Target, a RelE/ParE family toxin from *Collinsella*: MTYRIRVVPALTERLGEITTYIRDDLGLPKSASMLYDDLEAKFAVIEEFPRAYMVDKDASRAIGEEIRGVSIRSFKLLYWIDDAEQTVLAFAILFRGEDPKALSKNTFLL
Binder, the starting nanobody: DVQLQASGGGSVQAGGSLRLSCVASQNIVIFYEMGWYRQVPGSQRERVALIRYRRTDYAGSVEGRFTISRDNAKNSIYLQMNNLKPEDSAVYYCRAEQWGTYWGQGTQVTVSS

Predicted starting complex, target first:
């Protein structure tokens, strides 16, 4: 049974900013491409096994929902599982070690 | 809003090859279910190929001849069409789906005997 992954627009924009910075400002187009490849691989796992990656306790406390995180290079992608809709909502990407205290339920709502 | 620009159609003889391209206006290709559909006049659009992350799905009539691929850095998907047959003639549409369904304008593929 596979879940559908949905990505909130704010995360789409943030990932675009990160990859553009890596590709254009740092001059590392291969690294930007590899970030996408790694993300794609993690999404493929999550789609089939949404609970494969650990609960992020700090993000969960900040939001008030069970939030899971997966490492992608120097970032952590955060997602929430909606079992009723068989949907995973990917909503944030943090630099590894970044404090999730600013996160809230509004992060889901766009 | 999501905008899709399809290109690469044309005329080719049976047995030939064509490569279709679809460029999205936003950095969405990795996140959306993307695909190609085709339509002949008087019929409904039919699925040709879909891609979602590492999963691909093909209509039986094109499996083994067509290949869908994704280039996330160029925010694009492609359809490599080999060993084309007259029955592959159609208008081909690029499609993206996540929060809603988005269609590109069609590109005509014509395969002559």

Let's begin with the site. Toxins of this family are the poisonous half of bacterial toxin-antitoxin pairs. Our binder is a nanobody, and both chains are numbered straight through from their first residue, so antibody numbering schemes don't apply.

Everything you hear today, structures and outcomes alike, is computed; nothing has been measured in an assay.

The target offers two neighboring surfaces. One is a strand edge, running through R4, I5, R6 and V7, with L89 close by. The other is helical: Y36, L39, E40, F43, A44, E47 and E48. So there is a greasy middle, with acids along the helix and basic residues on the strand.

In the starting model, the binder's CDR1 brings I30 to Y36, L39 and E40, and F31 to V7, T12, L15, L39 and F43. In CDR2, Y53 sits against I5, F43 and E47, while R52 and R55 pair with the helix acids. In CDR3, Q98 and W99 line up along R6 and V7, and E97 pairs with R4. From the framework, R70 forms a salt bridge with E40.

Each mutant is built on the current lead, which at first is the starting design. I name the change first, so take a moment to guess before you read on.

## Trial 1: I30->Y

The first mutant changes I30, in CDR1, to tyrosine. It comes out behind in the prediction, so the starting design stays the current lead.

Before the change, the binder's I30 nestles against Y36, L39 and E40 on the target helix. With Y30, the model no longer settles on a binding pose it trusts, so there are no new contacts to read. A likely reason is size: tyrosine is much bulkier than isoleucine, and this spot may not have room for it.

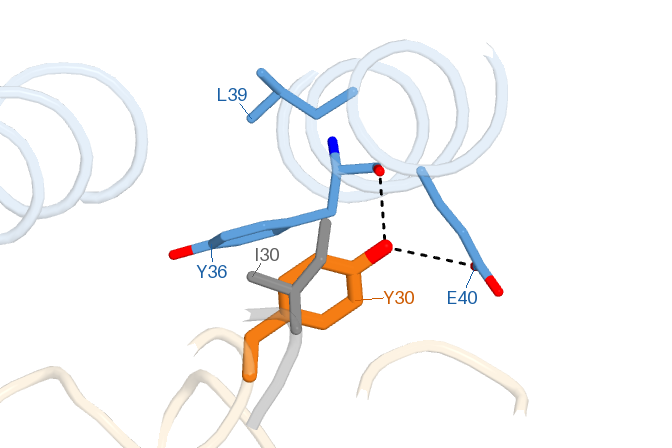
Close-up of I30->Y, with the old side chain in gray, the new one in orange, and the target's Y36, L39 and E40 in blue. Each close-up shows one of several predicted models, with close polar atoms joined by dashes; some don't hold up in repeat predictions, and the text doesn't count them.

## Trial 2: Y53->D

Now we move to CDR2, where Y53 becomes aspartate. This mutant is predicted to bind more weakly than the current lead, and the change is dropped.

The binder's Y53 lies over I5, F43 and E47, bridging the target's strand and helix. With D53, the predicted pose becomes unreliable. Aspartate has no aromatic ring to cover I5 and F43, which probably matters here.

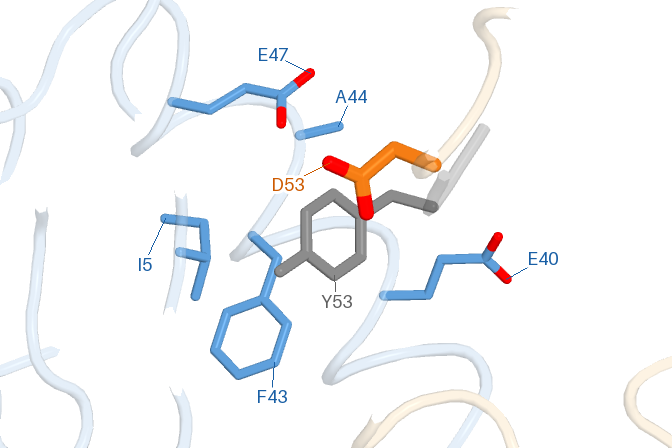
Close-up of Y53->D, with the target's I5, F43, A44 and E47 around it.

## Trial 3: N27->S + V29->I

Here two CDR1 changes arrive together: N27 to serine and V29 to isoleucine. Predicted affinity increases, plainly though not hugely, and the pair is carried forward.

N27 starts with a hydrogen bond to the target's Y36; S27 has only a faint contact with Y36 and G16. Residue 29 has no steady contact with the target either before or after. The gains are elsewhere: the binder's I28 now rests on Y36, and the R54 side chain hydrogen-bonds to the backbone of D37. Against that, F31 loses L39, and the Q98 side chain loses its bond to the backbone of V7.

That mixed ledger doesn't clearly explain the gain, and we can't say which change earns it. The current lead now carries S27 and I29.

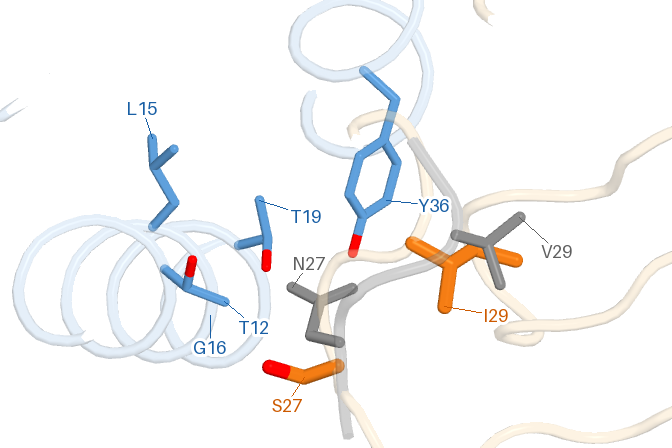
Close-up of N27->S + V29->I, with the target's T12, L15, G16 and Y36.

## Trial 4: I30->F

Back to I30, this time changed to phenylalanine. The mutant falls far behind the current lead in the prediction, and I30 stays.

In the current lead, I30 sits against the target's L39. F30 leaves the model without a dependable pose. Phenylalanine is as greasy as isoleucine but larger, and lacks tyrosine's hydroxyl. With both aromatics failing here, bulk looks like the more probable problem than polarity.

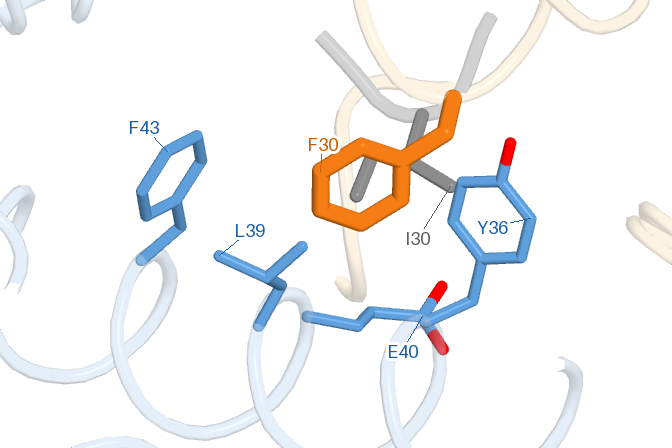
Close-up of I30->F, with the target's Y36, L39, E40 and F43.

## Trial 5: R54->G

In CDR2, R54 becomes glycine, which removes the whole side chain. This mutant is predicted to bind much more tightly, and it becomes the current lead.

On paper, the change gives things up. The binder's R54 leans on E40 and A41, and its side chain hydrogen-bonds to the backbone of D37. G54 keeps only a light touch on E40. The lost contacts can't explain the gain. One possibility is that a long side chain crowds this stretch of the helix, and that glycine relieves it.

The current lead now has S27, I29 and G54.

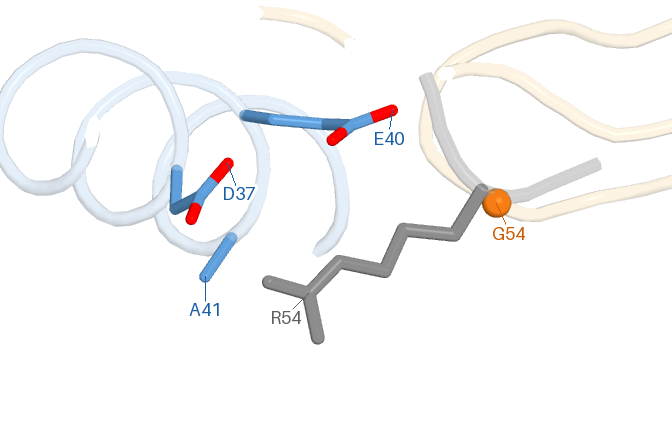
Close-up of R54->G, with the target's D37, E40 and A41.

## Trial 6: Y53->K

The next mutant puts lysine at Y53. Its predicted affinity decreases sharply, so Y53 remains.

The binder's Y53 now covers I5, F43, A44 and E47. K53 gives no trustworthy pose. You might expect a positive charge to welcome E47, but any such attraction evidently doesn't rescue the model. As with aspartate, the ring is gone, and that is the simplest shared explanation.

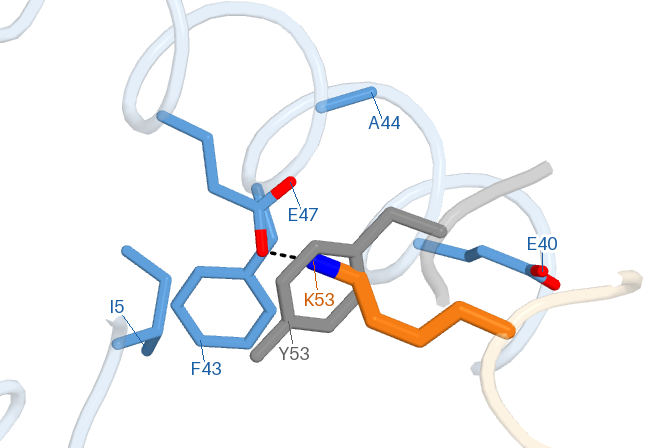
Close-up of Y53->K, with the target's I5, F43, A44 and E47.

## Trial 7: Q98->E

Over in CDR3, Q98 becomes glutamate. The mutant is predicted to bind far more weakly than the current lead, which keeps Q98.

The Q98 side chain hydrogen-bonds to the backbone of I5, while the residue's own backbone bonds to R6, and it also lies against R6. E98 only grazes the strand from R4 to V7. The damage spreads: the binder's E33 and E97 lose their salt bridges to R4, and W99 loses L89. R52 does gain a side-chain hydrogen bond to the backbone of I5. Adding a negative charge beside E97 may disturb this loop.

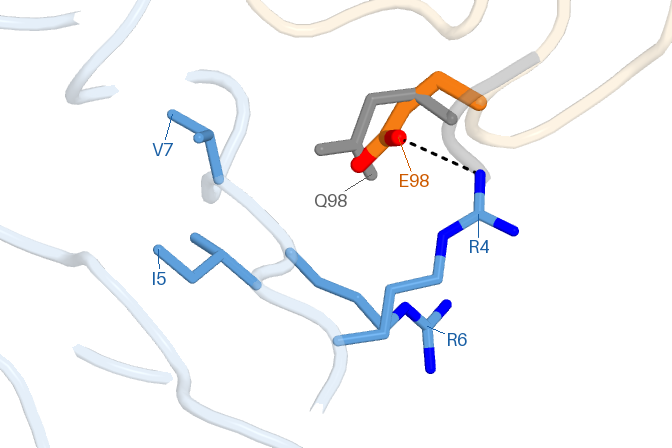
Close-up of Q98->E, with the target's R4, I5, R6 and V7.

## Trial 8: Q98->T

At the same position, Q98 now becomes threonine. This mutant comes out far ahead in the prediction and takes over as the current lead.

T98 keeps the backbone hydrogen bond to R6, but loses Q98's side-chain bond to I5 and its packing against R6. Meanwhile, the whole pose shifts. S27 and I29 now rest on Y36, and I29 reaches L39 as well; in exchange, I28 lets go of L15 and Y36, and I30 leaves Y36. Threonine is small and uncharged, so it may let the loop sit along the strand more easily, though the shift makes any single cause uncertain.

The current lead carries S27, I29, G54 and T98.

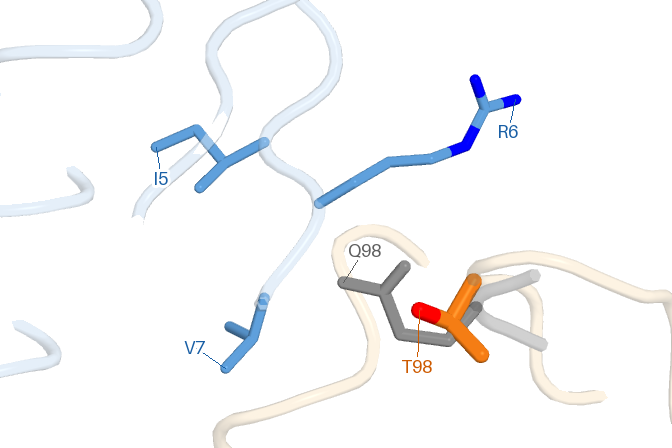
Close-up of Q98->T, with the target's I5, R6 and V7.

## Trial 9: I29->V

I29, in CDR1, goes back to valine in the new pose. The prediction barely moves: mutant and current lead come out about level, and the lead is kept.

I29 sits among Y36, L39, E40 and F43, and V29 touches the same residues. The binder's Y53 also picks up E40. Both side chains are greasy and branched, differing by a single carbon, which fits the level result.

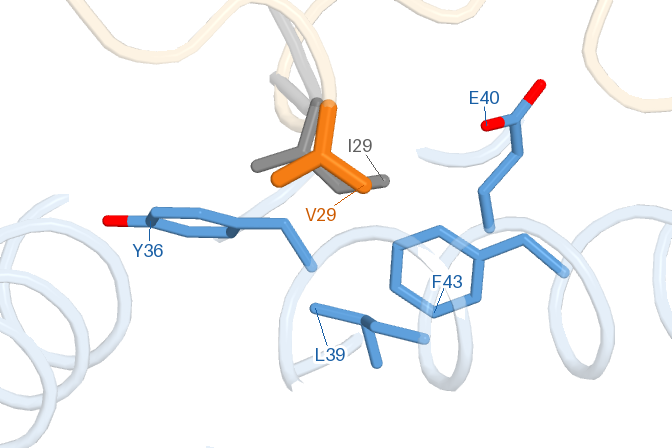
Close-up of I29->V, with the target's Y36, L39, E40 and F43.

## Trial 10: Y32->L + Y53->H

This mutant changes two tyrosines: Y32 in CDR1 to leucine and Y53 in CDR2 to histidine. It is predicted to bind far more weakly, and neither change is kept.

In the current lead, Y32 lies along R4, I5 and R6. Y53 covers I5, F43, A44 and E47, and its backbone hydrogen-bonds to E47. With both replaced, the model finds no pose it can stand behind. The binder loses two large aromatic side chains from the strand side of the site, a likely cost, but this pair can't tell us which loss hurts more.

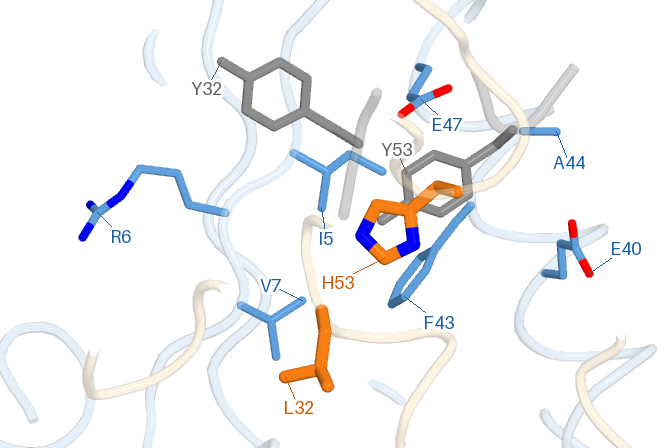
Close-up of Y53->H + Y32->L, with the target's I5, R6, F43 and E47.

## Trial 11: I30->L + W99->Y

Another pair: I30 in CDR1 becomes leucine, and W99 in CDR3 becomes tyrosine. The double mutant comes out behind, and the current lead stands.

Since the pose shifted, I30 has rested on V7 and T12; L30 keeps V7 only. W99 covers R6, V7, V8 and L89, and its side chain hydrogen-bonds to the backbone of V7. Y99 holds on to R6 alone. The binder's Y32 also loses R6. Tyrosine is smaller than tryptophan and covers less of this surface, a plausible part of the drop, but the two changes aren't separated.

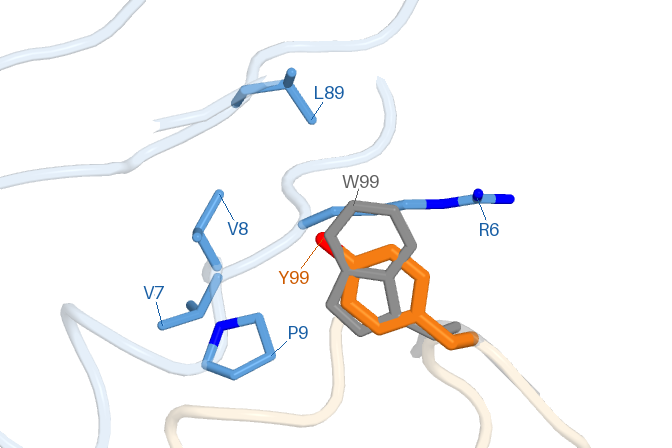
Close-up of W99->Y, with the target's R6, V7, V8 and L89.

## Trial 12: I29->L

I29 becomes leucine. Predicted affinity is essentially unchanged, and the current lead stays in place.

L29 touches the same Y36, L39, E40 and F43 that I29 does. Leucine and isoleucine are equally large and greasy, so this patch seems to ask for an aliphatic side chain without being fussy about its shape.

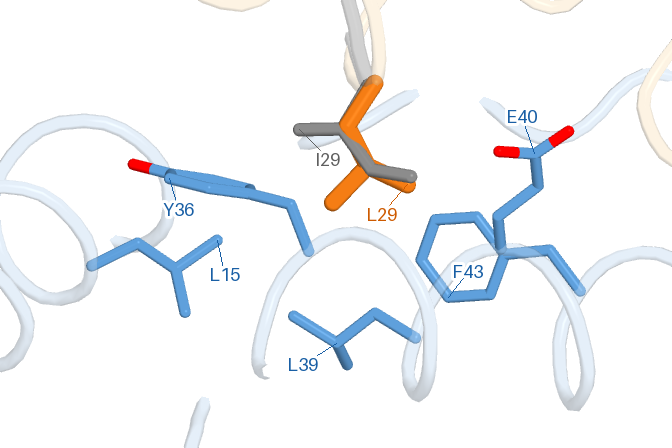
Close-up of I29->L, with the target's Y36, L39, E40 and F43.

## Trial 13: S27->N

S27 returns to the asparagine of the starting design. Again there is no real difference in the prediction, and S27 is retained.

Serine and asparagine both rest on the target's Y36 here. Both are small, polar and uncharged, which may be all this position needs in the present pose.

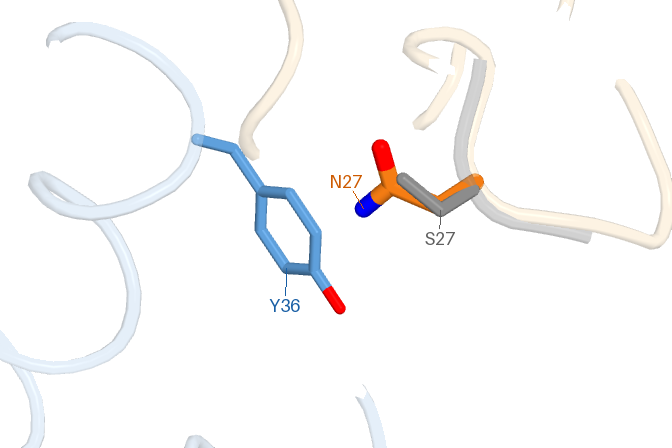
Close-up of S27->N, with the target's Y36.

## Trial 14: S27->D + I30->P

Two CDR1 changes: S27 to aspartate and I30 to proline. The mutant falls far behind in the prediction, and both are discarded.

Look at D27 alone and you might expect the opposite. It gains a salt bridge with the target's R23 and hydrogen bonds to Y36, while still resting on Y36. But P30 leaves V7 and T12 for Y36, Y32 loses R6, G54 loses its backbone hydrogen bond to E47, and W99 loses V7. Proline's rigid ring may well reshape the loop, though the pair doesn't prove it. New polar contacts at the edge don't make up for the rest.

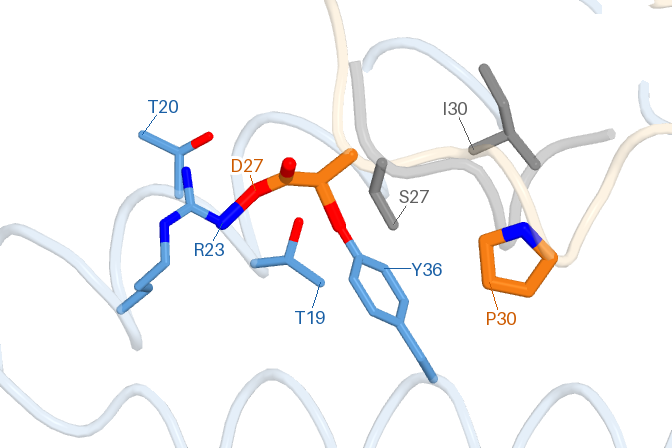
Close-up of S27->D + I30->P, the old binder laid onto the new pose, with the target's R23 and Y36.

## Trial 15: S27->Q + Y53->W

Next, S27 becomes glutamine and Y53 becomes tryptophan. Predicted affinity decreases by a wide margin, so the current lead holds.

Q27's side chain hydrogen-bonds to Y36 and to the backbone of T12. W53 keeps F43 and A44 and touches E40, but loses I5 and E47, along with the backbone bond to E47. Y32 also loses R6, G54 loses its bond to E47, and N72 loses its bond to D37. Tryptophan is aromatic but larger than tyrosine, so it may not fit the same gap; Q27 could contribute too.

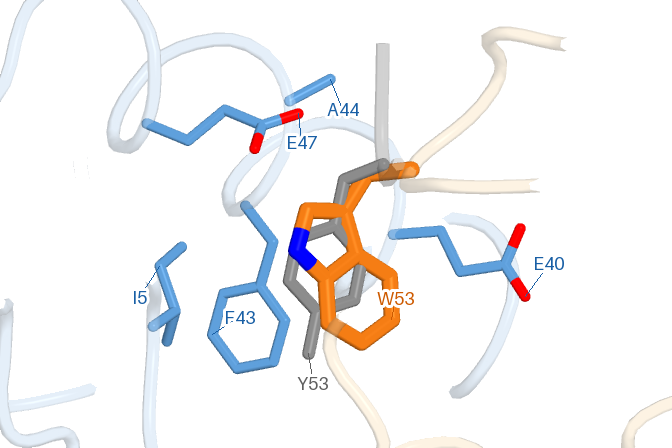
Close-up of Y53->W, with the target's I5, F43, A44 and E47.

## Trial 16: S27->T

S27 becomes threonine. The mutant and the current lead are predicted to bind about equally well, and S27 remains.

T27 rests on Y36, just as S27 does. The extra methyl group is a small addition, and it seems neither to help nor to get in the way.

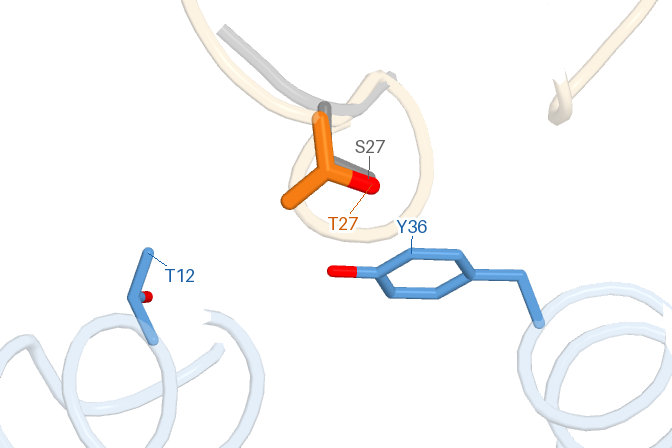
Close-up of S27->T, with the target's T12 and Y36.

## Trial 17: Y53->W + G54->D

The mutant changes neighbors in CDR2: Y53 to tryptophan and G54 to aspartate. It is predicted to bind much more weakly, and neither change is adopted.

Y53 covers I5, F43, A44 and E47, and the backbones of both Y53 and G54 hydrogen-bond to E47. With W53 and D54 the pose is no longer reliable. D54 would bring a negative charge near E47, also negative, which is a reasonable suspect, but W53 changes at the same time.

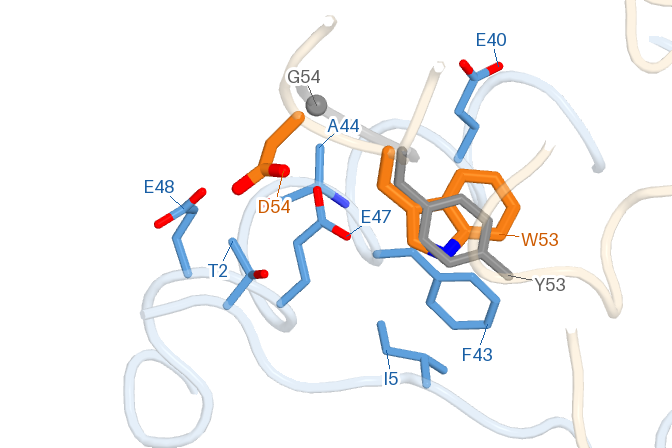
Close-up of Y53->W + G54->D, the variant laid onto the earlier design's pose, with the target's I5, F43, E47 and E48.

## Where we end up

The best design is the one from trial 8, carrying N27->S + V29->I + R54->G + Q98->T. It comes out far ahead of the starting design in the prediction, with a confidently modelled interface.

Final binder: DVQLQASGGGSVQAGGSLRLSCVASQSIIIFYEMGWYRQVPGSQRERVALIRYGRTDYAGSVEGRFTISRDNAKNSIYLQMNNLKPEDSAVYYCRAETWGTYWGQGTQVTVSS

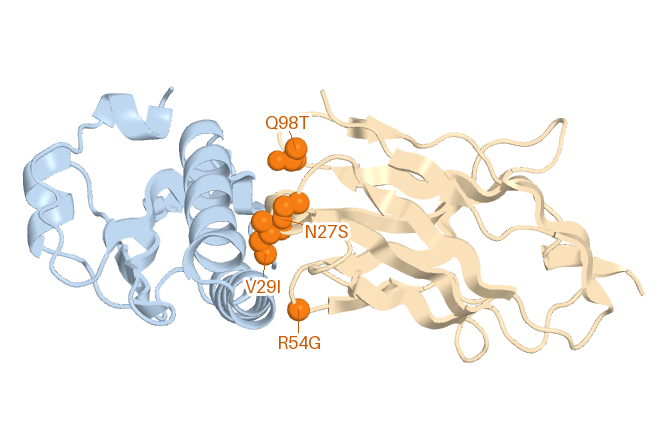
The whole final complex, with the target in pale blue, the binder in pale orange, and the side chains that differ from the start as orange spheres.

## What this target wants

The predictions favor a greasy, well-fitted center. At binder position 53 they favor tyrosine, reaching from I5 to F43 and E47: aspartate and lysine fail alone, while histidine and tryptophan fail in pairs. At 30, they favor isoleucine over the bulkier phenylalanine and tyrosine; leucine and proline appear only in losing pairs. At 29, any of valine, leucine or isoleucine serves against Y36 and L39.

Along the strand, the predictions favor keeping W99 on V7 and L89, and Y32 on R4 to R6, though both were changed only in pairs. At 98, small, neutral threonine beats glutamine, and glutamate does worst. The backbone bond to R6 survives with threonine and is lost with glutamate.

At 27, next to Y36, serine, asparagine and threonine are interchangeable in the final pose. Aspartate and glutamine add polar contacts there, but only within losing pairs.

The helix acids do attract basic partners: R55 pairs with E48, and R70 with E40. Neither arginine was varied, so their worth is untested. And more positive charge isn't automatically better, since glycine beats arginine at 54 by a wide margin.

So the predictions favor fit over contact collecting. Avoid bulk at 30, charge at 53 and a negative charge at 98, and be wary of any change that trades the center for a new bond at the rim.